A glutamate lies on a strand of the head-tail adaptor from Sphingomonas, with an arginine of opposite charge a little farther along and small hydrophobic residues in between. This strand, its neighbours and the adjoining loops form the site we study, and the binder is a nanobody (VHH). All structures here are computer models, and every effect on binding is predicted from them rather than measured.

Target sequence: MSGGLAGTLRERVTVLRQGAERDALGGAAGDWVEVARVWAAPRPERSVASKDGAVRGALRWTVALRPCPVAVGDRLARGDGLLAVTAVERDPATPDRILVHAEEVA

Starting nanobody: QVQLQESGGGLVQAGGSLRLSCAASERTLSSFVVGWFRQGPGKEREFAAAITAIDSYTYYADSVKGRFTISRDNDKNTVYLQMNSLKPDDTAVYYCAAREKYVGGDDYEESDFDYWGQGTQVTVSS

Predicted complex (target, then binder):
């Protein structure tokens, strides 16, 4: 990975959270609402989990964000798509940013 | 549909303060991004401040940062704009606007908002 923009939060992303409403079957039905817009540095993950070396499934991302109330289950919206948050890392050694793991929403 | 009604405008001397209110009816504002836009004499309407759903974050135009404070009272279904240290350049019609659906982009643009109040005049004399 080239150095260039590493550590630079140059893209604005929007954190979306689905409301708690349920449909008649108990499934999630709430609207997605804007919780925050923060500077970020999304990076695609190119690690392949398959033993045959082929890339399978949804593309995964690591996103550095300014501190915000992002949580697992939220979505990050960016100019070309949506990322579903799967993990949030809050490292005390870097309190000025958070790392978020996410997958593209197909 | 949500209906928005601004209040609190008026005439104030430079250095003074005003508090604008944006009361909503028909629907709660708790799931909306609510913004204040303003249009000065002979100018295009411009963004001033916004507050995201669930009172998570506030955003300000550079021209008002540190002087204006946006806040939300969900019990009263009302959003406020506290304007301090007012300057003649703050003279404008102030509009409350709301949107619920996510809209892309880096900035809060007036075209992104679906519901608008009628506006309230703020005049700052020197």
């Amino acid at each position: 990975m080239s150095g260039g923009l590493a550590g630079t939060l140059r893209e604005r992303v929007t954190v979306l959270r689905q409301g708690a409403e349920r449909d008649a079957l108990g499934g999630a039905a709430g609207d997605w609402v804007e919780v925050a817009r923060v500077w970020a540095a999304p990076r695609p993950e190119r690690s392949v989990a398959s033993k045959d070396g082929a890339v399978r499934g949804a593309l995964r991302w690591t996103v550095a964000l300014r501190p915000c109330p992002v949580a697992v289950g939220d979505r990050l919206a960016r100019g070309d798509g949506l990322l579903a948050v799967t993990a949030v890392e809050r490292d005390p050694a870097t309190p000025d940013r958070i790392l978020v793991h996410a997958e593209e929403v197909a | 549909q949500v209906q928005l009604q601004e209040s609190g405008g008026g005439l104030v001397q430079a250095g003074g303060s005003l508090r604008l209110s944006c009361a909503a009816s028909e629907r709660t504002l708790s799931s909306f991004v609510v913004g204040w836009f303003r249009q000065g004499p002979g100018k295009e309407r411009e963004f001033a401040a916004a507050i995201t759903a669930i009172d998570s974050y506030t955003y300000y135009a550079d021209s008002v940062k540190g002087r204006f404070t946006i806040s939300r009272d969900n019990d009263k279904n009302t959003v406020y704009l506290q304007m301090n240290s007012l300057k003649p350049d703050d003279t404008a019609v102030y509009y409350c606007a709301a949107r619920e659906k996510y809209v892309g982009g880096d900035d809060y643009e007036e075209s992104d908002f679906d519901y608008w109040g009628q506006g309230t005049q703020v005049t700052v004399s020197s």

Numbering is sequential along each chain and follows no antibody scheme. Each candidate is made by editing the running best and is then compared with it. At the outset the running best is the starting nanobody, which the modelling cannot place on the target with confidence.

If the binder takes on Y59Q, in CDR2, its engagement with the target will likely be enhanced. The tyrosine has no reliable contacts for comparison, but the glutamine donates or accepts hydrogen bonds readily, and here it forms one with target R12. A flexible polar side chain probably meets that arginine more easily than a stiff ring does. This candidate becomes the running best.

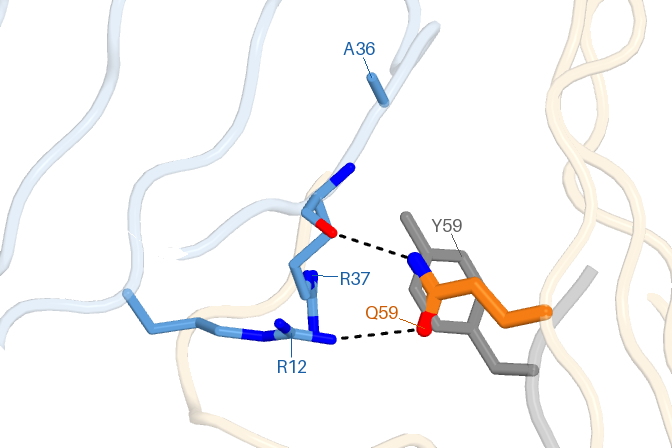
Y59Q near target R12, A36 and R37, with the old side chain in gray, the new one in orange and target residues in blue. Throughout, dashed lines are the polar contacts of just the one model drawn; the discussion ignores those that don't recur across predictions.

The CDR3 pair Y102L+G104L in the binder is predicted to weaken binding. In the running best, Y102 rests against target T14, L16 and A77, while G104 only grazes target R37. The candidate has no dependable placement. Leucine may cover the patch less well than a flat ring, or it may restrict a loop that needs glycine's freedom; we cannot tell which. Both edits are dropped.

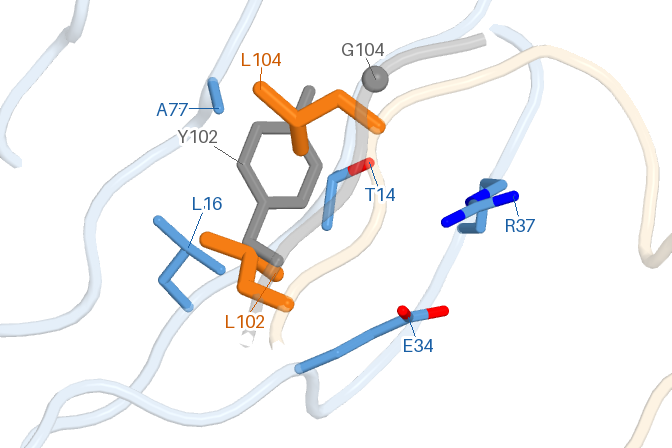
Y102L+G104L with target T14, L16, R37 and A77.

Should Y102K+D107L be made, both in CDR3, predicted recognition of the target will deteriorate sharply. Lysine brings a charge to the largely nonpolar patch under Y102, and leucine removes an acid that brushes target R37. Either could explain why the modelled complex becomes uncertain, and neither is kept.

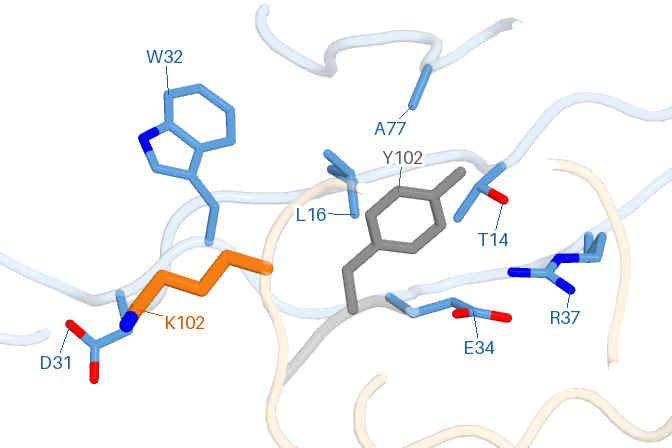
Y102K with target T14, L16, E34 and A77.

If the binder takes on Y108E, again in CDR3, its engagement will likely be severely impaired. Y108 hydrogen bonds to target E34 and lies against target R37. A glutamate might pair with the arginine, but it gives up both the ring and the hydroxyl donor, and no clear binding mode emerges. In this setting the tyrosine's contacts seem to be worth more than the charge, so Y108 stays.

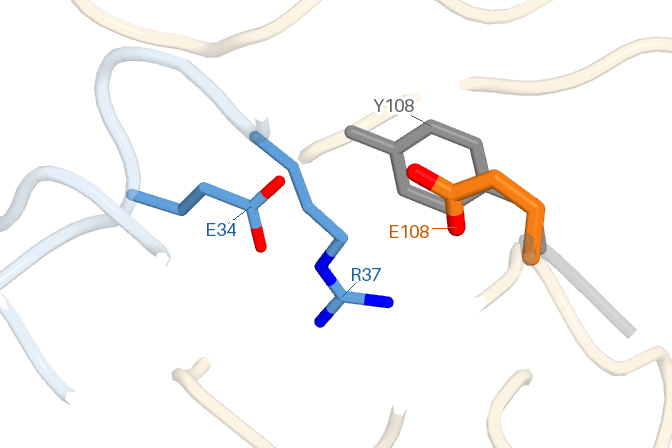
Y108E beside target E34 and R37.

The CDR2 edit A53K in the binder is expected to weaken binding greatly. A53 sits against target V33, and its main chain hydrogen bonds to the main chain of target E34. Such a bond requires the chains to come close, probably too close for a long, charged side chain. The lysine version cannot be positioned reliably and is discarded.

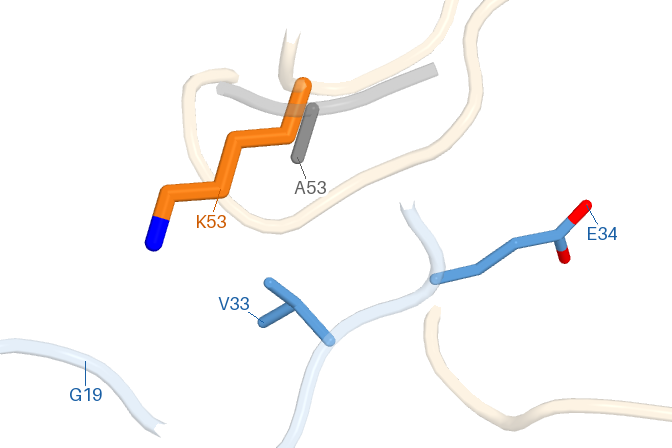
A53K near target G19, V33 and E34.

Should V103A be made in CDR3, recognition is predicted to deteriorate. V103 hydrogen bonds to target R37 through its backbone, which alanine could also do, so the contacts do not explain why the placement becomes doubtful. The branched side chain may help shape the loop. The valine is retained.

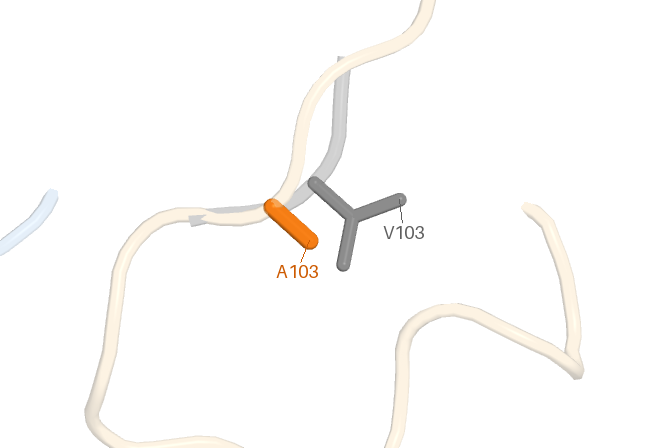
V103A, with no target residue close enough to be drawn.

If the binder takes on V33T+D55Y, in CDR1 and CDR2 respectively, its engagement will likely be badly impaired. Binder V33 leans on target E34, while D55 forms a salt bridge with target R17 and touches target P69. The candidate makes the first position more polar and replaces the acid with a bulky neutral ring. The model finds no convincing arrangement, and the pair is rejected without our knowing each edit's share.

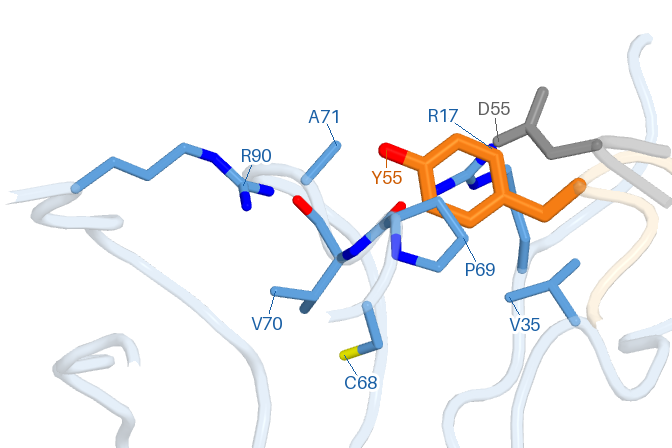
D55Y laid onto the earlier design's pose, with target R17, V35, C68 and P69.

The CDR2 edit Q59E in the binder is predicted to leave binding about as it is. The hydrogen bond to target R12 becomes a salt bridge, but binder Y57 loses touch with target C68. These changes may offset each other, and an exposed salt bridge often gains little because both charges are already well solvated. The running best keeps Q59.

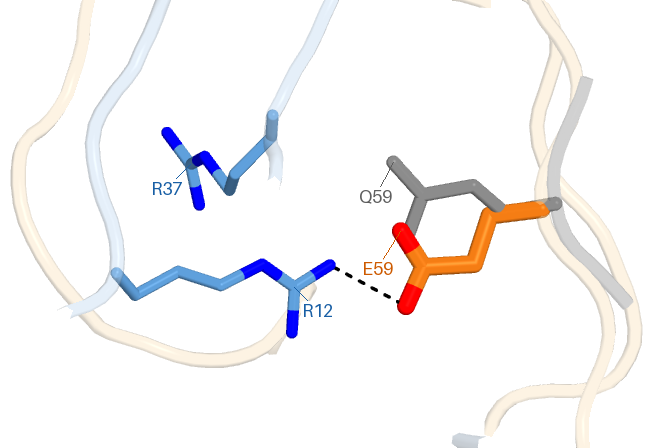
Q59E with target R12 and R37.

Should D55I+Y102T be made, spanning CDR2 and CDR3, predicted recognition will deteriorate steeply. Isoleucine cannot pair with target R17 as D55 does, and threonine is probably too short to span target T14, L16 and A77. No trustworthy complex results. With both anchors altered at once, the loss cannot be assigned to either, and neither edit goes forward.

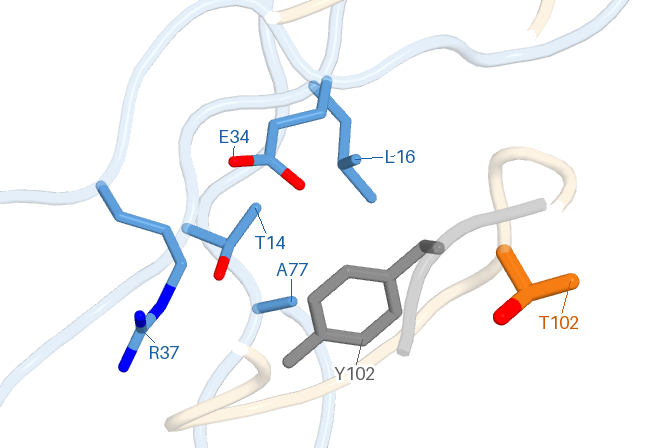
Y102T with target T14, L16, E34 and A77.

If the binder takes on Y108Q in CDR3, its engagement will likely be greatly impaired. Glutamine could in principle replace the hydrogen bond to target E34, but it has no ring to lay against target R37, and the binder's position becomes uncertain. Since a neutral replacement fares poorly too, charge alone is unlikely to explain the Y108E result. The tyrosine remains.

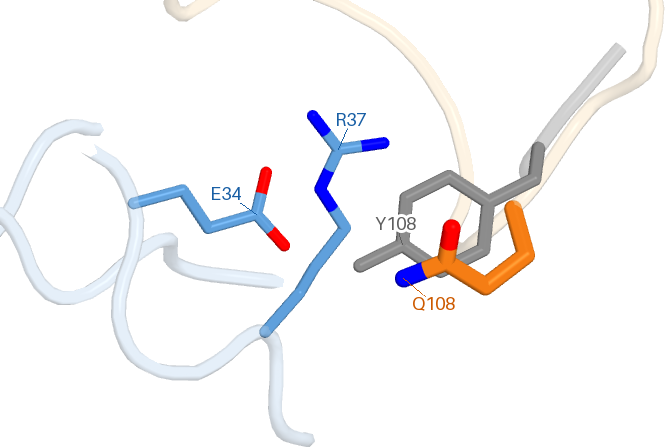
Y108Q beside target E34 and R37.

The CDR2 edit T52Y in the binder is predicted to strengthen binding. T52 touches target E34 and V35 and hydrogen bonds to the V35 backbone. Tyrosine gives up that bond but lies along the strand from E34 through V35 and A36 to R37, and binder Y102 now also reaches target E34.

Hydrogen bonds are lost elsewhere, from the binder's D106 backbone to target R12 and from binder Y108 to target E34. The broader surface contact appears to outweigh them, and Y52 joins the running best.

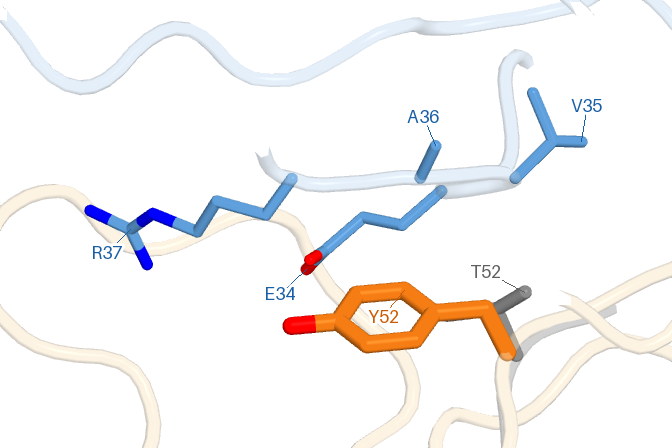
T52Y along target E34, V35, A36 and R37.

Should Y102M be made in CDR3, recognition is expected to deteriorate sharply. Y102 now contacts target T14, L16, E34 and A77, whereas the methionine version has no credible placement. This single edit suggests that hydrophobicity is not enough and that the patch suits a flat, rigid ring. Y102 is kept.

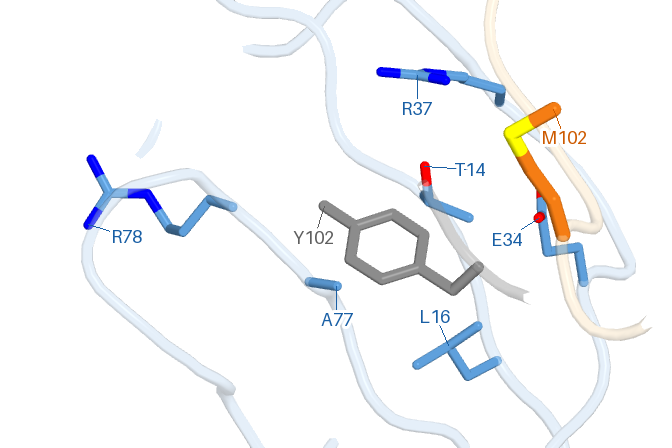
Y102M laid onto the earlier design's pose, with target T14, L16, E34 and A77.

If the binder takes on V33T alone, in CDR1, its engagement will likely be severely impaired. Threonine is nearly the same shape as the valine that rests on target E34, yet the model no longer settles on a complex. That contact hardly explains so large an effect, though a hydroxyl may be costly in a sheltered spot. The edit is dropped, and we see that it could have sufficed for the earlier V33T+D55Y loss.

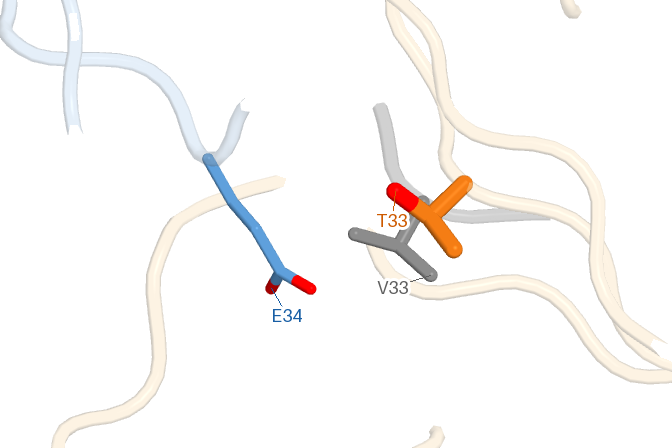
Binder V33T next to target E34.

The CDR3 edit Y102V in the binder is predicted to weaken binding greatly. Valine is nonpolar but short, and it presumably cannot reach across target T14, L16, E34 and A77 as the ring does. Its complex cannot be modelled with any assurance, so the running best is unchanged.

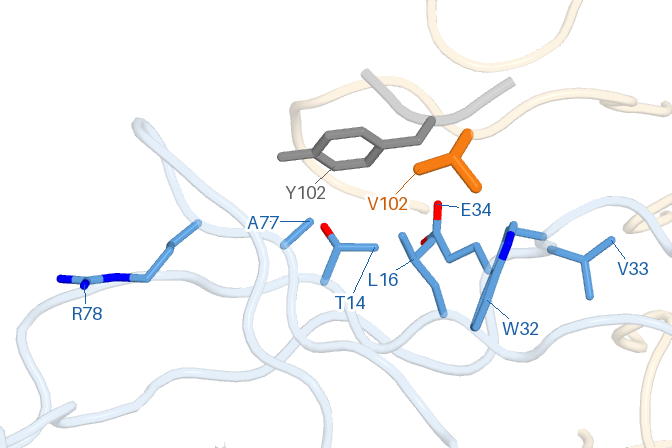
Y102V with target T14, L16, E34 and A77.

Should D55E be made in CDR2, predicted recognition will improve. Glutamate keeps both the salt bridge with target R17 and the contact with target P69, and it now also nestles against the arginine. The extra methylene probably supplies the reach for a closer fit at no cost in charge. E55 is carried into the running best.

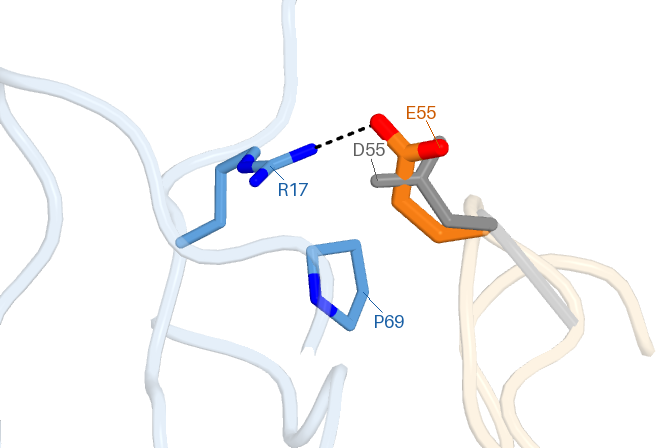
D55E with target R17 and P69.

If the binder takes on Y102W in CDR3, its engagement will likely be impaired. Tryptophan keeps the contacts with target T14, L16, E34 and A77 and extends to target L82, while binder Q59 picks up a hydrogen bond to target R12. These gains do not explain the decline; perhaps the larger ring fits less comfortably. Unlike the nonaromatic replacements, it does preserve a well-defined complex, but tyrosine stays.

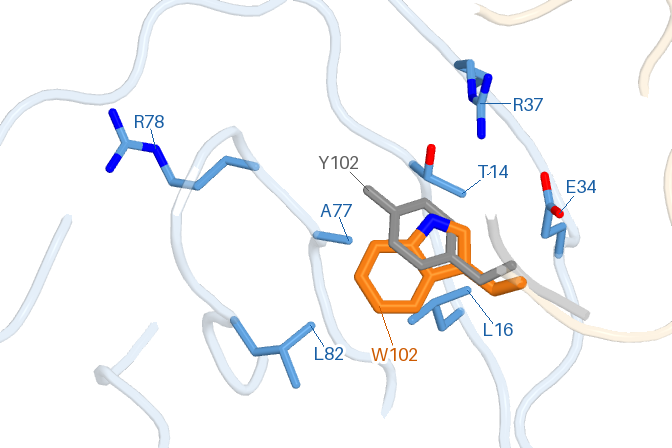
Y102W with target T14, L16, E34, A77 and L82.

The CDR3 pair G105N+Y108E in the binder is predicted to strengthen binding. G105 has no steady contact, whereas N105 hydrogen bonds to target T14 and to the backbones of target R12 and A77, and lies against target R12 and V13. Y108, which by now only skims target R12, gives way to a glutamate that forms a salt bridge with target R37. A backbone hydrogen bond to that arginine passes from binder V103 to G104.

Recall that Y108E alone was predicted to be very damaging. At that stage the tyrosine had substantial contacts to lose, which may explain the difference, although N105 could also be responsible for the gain. Both edits enter the running best, and the credit belongs to the pair.

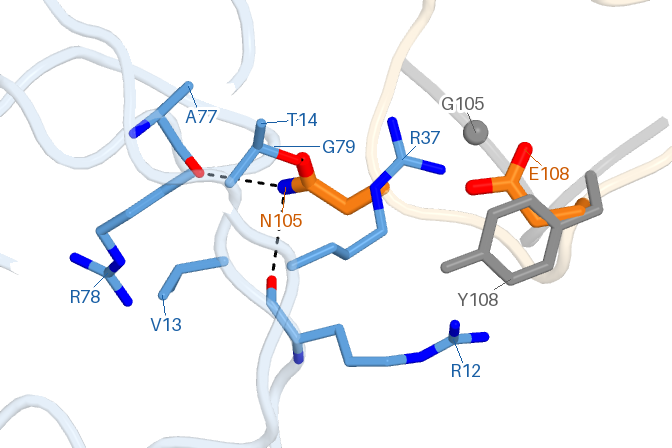
G105N+Y108E, with the old binder laid onto the new pose, near target R12, V13, T14, R37 and A77.

Should R99D be made in CDR3, recognition is predicted to deteriorate sharply. R99 forms a salt bridge with target E34 but also sits near the like charge of target R37. Aspartate would relieve that repulsion, yet it puts an acid opposite an acid, and the placement becomes unreliable. The pairing with E34 seems to matter more, so R99 stays.

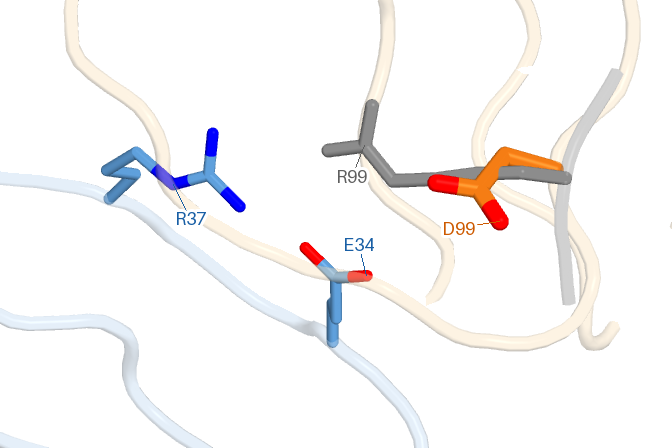
R99D laid onto the earlier design's pose, with target E34 and R37.

If the binder takes on Y52T, restoring the original CDR2 residue, its engagement will likely be greatly impaired. Threonine regains the hydrogen bond to the target V35 backbone but no longer reaches target A36 or R37. Binder A53 loses its contact with target V33 and its main-chain bond to target E34, binder Y57 leaves target C68, and binder E108 ends up near the like charge of target E34. The ring thus appears to seat its neighbours as well as itself, and Y52 is retained.

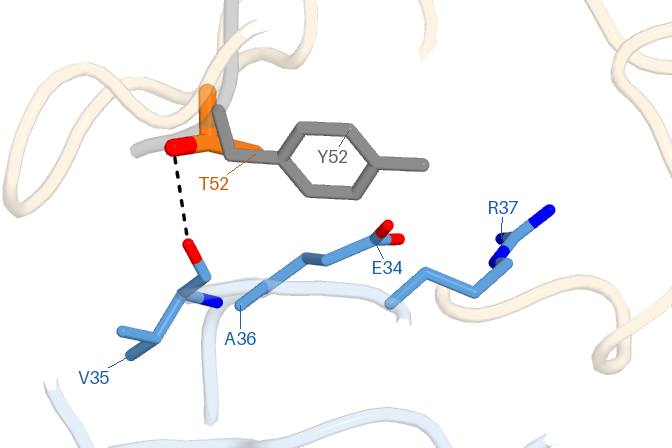
Y52T along target E34, V35, A36 and R37.

The best design overall carries T52Y+D55E+Q59-forming edit Y59Q in CDR2 and G105N+Y108E in CDR3. It is predicted to bind far better than the starting nanobody, and its interface is modelled with confidence.

Final nanobody: QVQLQESGGGLVQAGGSLRLSCAASERTLSSFVVGWFRQGPGKEREFAAAIYAIESYTQYADSVKGRFTISRDNDKNTVYLQMNSLKPDDTAVYYCAAREKYVGNDDEEESDFDYWGQGTQVTVSS

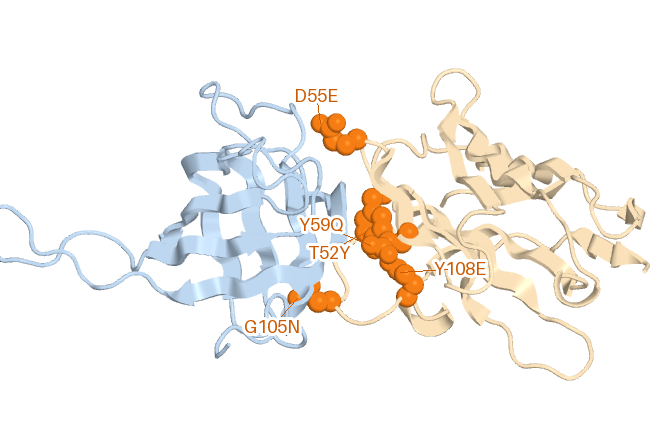
The whole final complex, with the target in pale blue, the binder in pale orange and side chains that differ from the start as orange spheres.

What, then, does this target want? The predictions favor a binder that covers the target strand from V33 to V38. Tyrosine at binder position 52 lies along it, a small alanine at 53 lets the main chains bond, and valine at binder position 33 rests on target E34. Binder I54 and Y57 extend the coverage toward target R17 and P69, though neither was varied. The patch formed by target T14, L16 and A77 favors tyrosine at binder position 102 over every alternative tried.

Around this core, the predictions favor matched charges: binder R99 with target E34, binder E55 with target R17, binder D107 with target R12, and binder E108 with target R37. E108 is supported only in the later design, together with N105 and its hydrogen bonds to the neighbouring strands. Binder position 59 accepts glutamine or glutamate about equally where they were compared, and in the final model Q59 bonds to the backbone of target R37.

The predictions argue against shrinking the binder's ring at 52, replacing the one at 102, putting lysine at 53, reversing the charge at 99, or making even the modest edits V33T and V103A. They also argue against removing an aromatic side chain while it still makes substantial contacts, so judge each edit against the interface as it currently stands.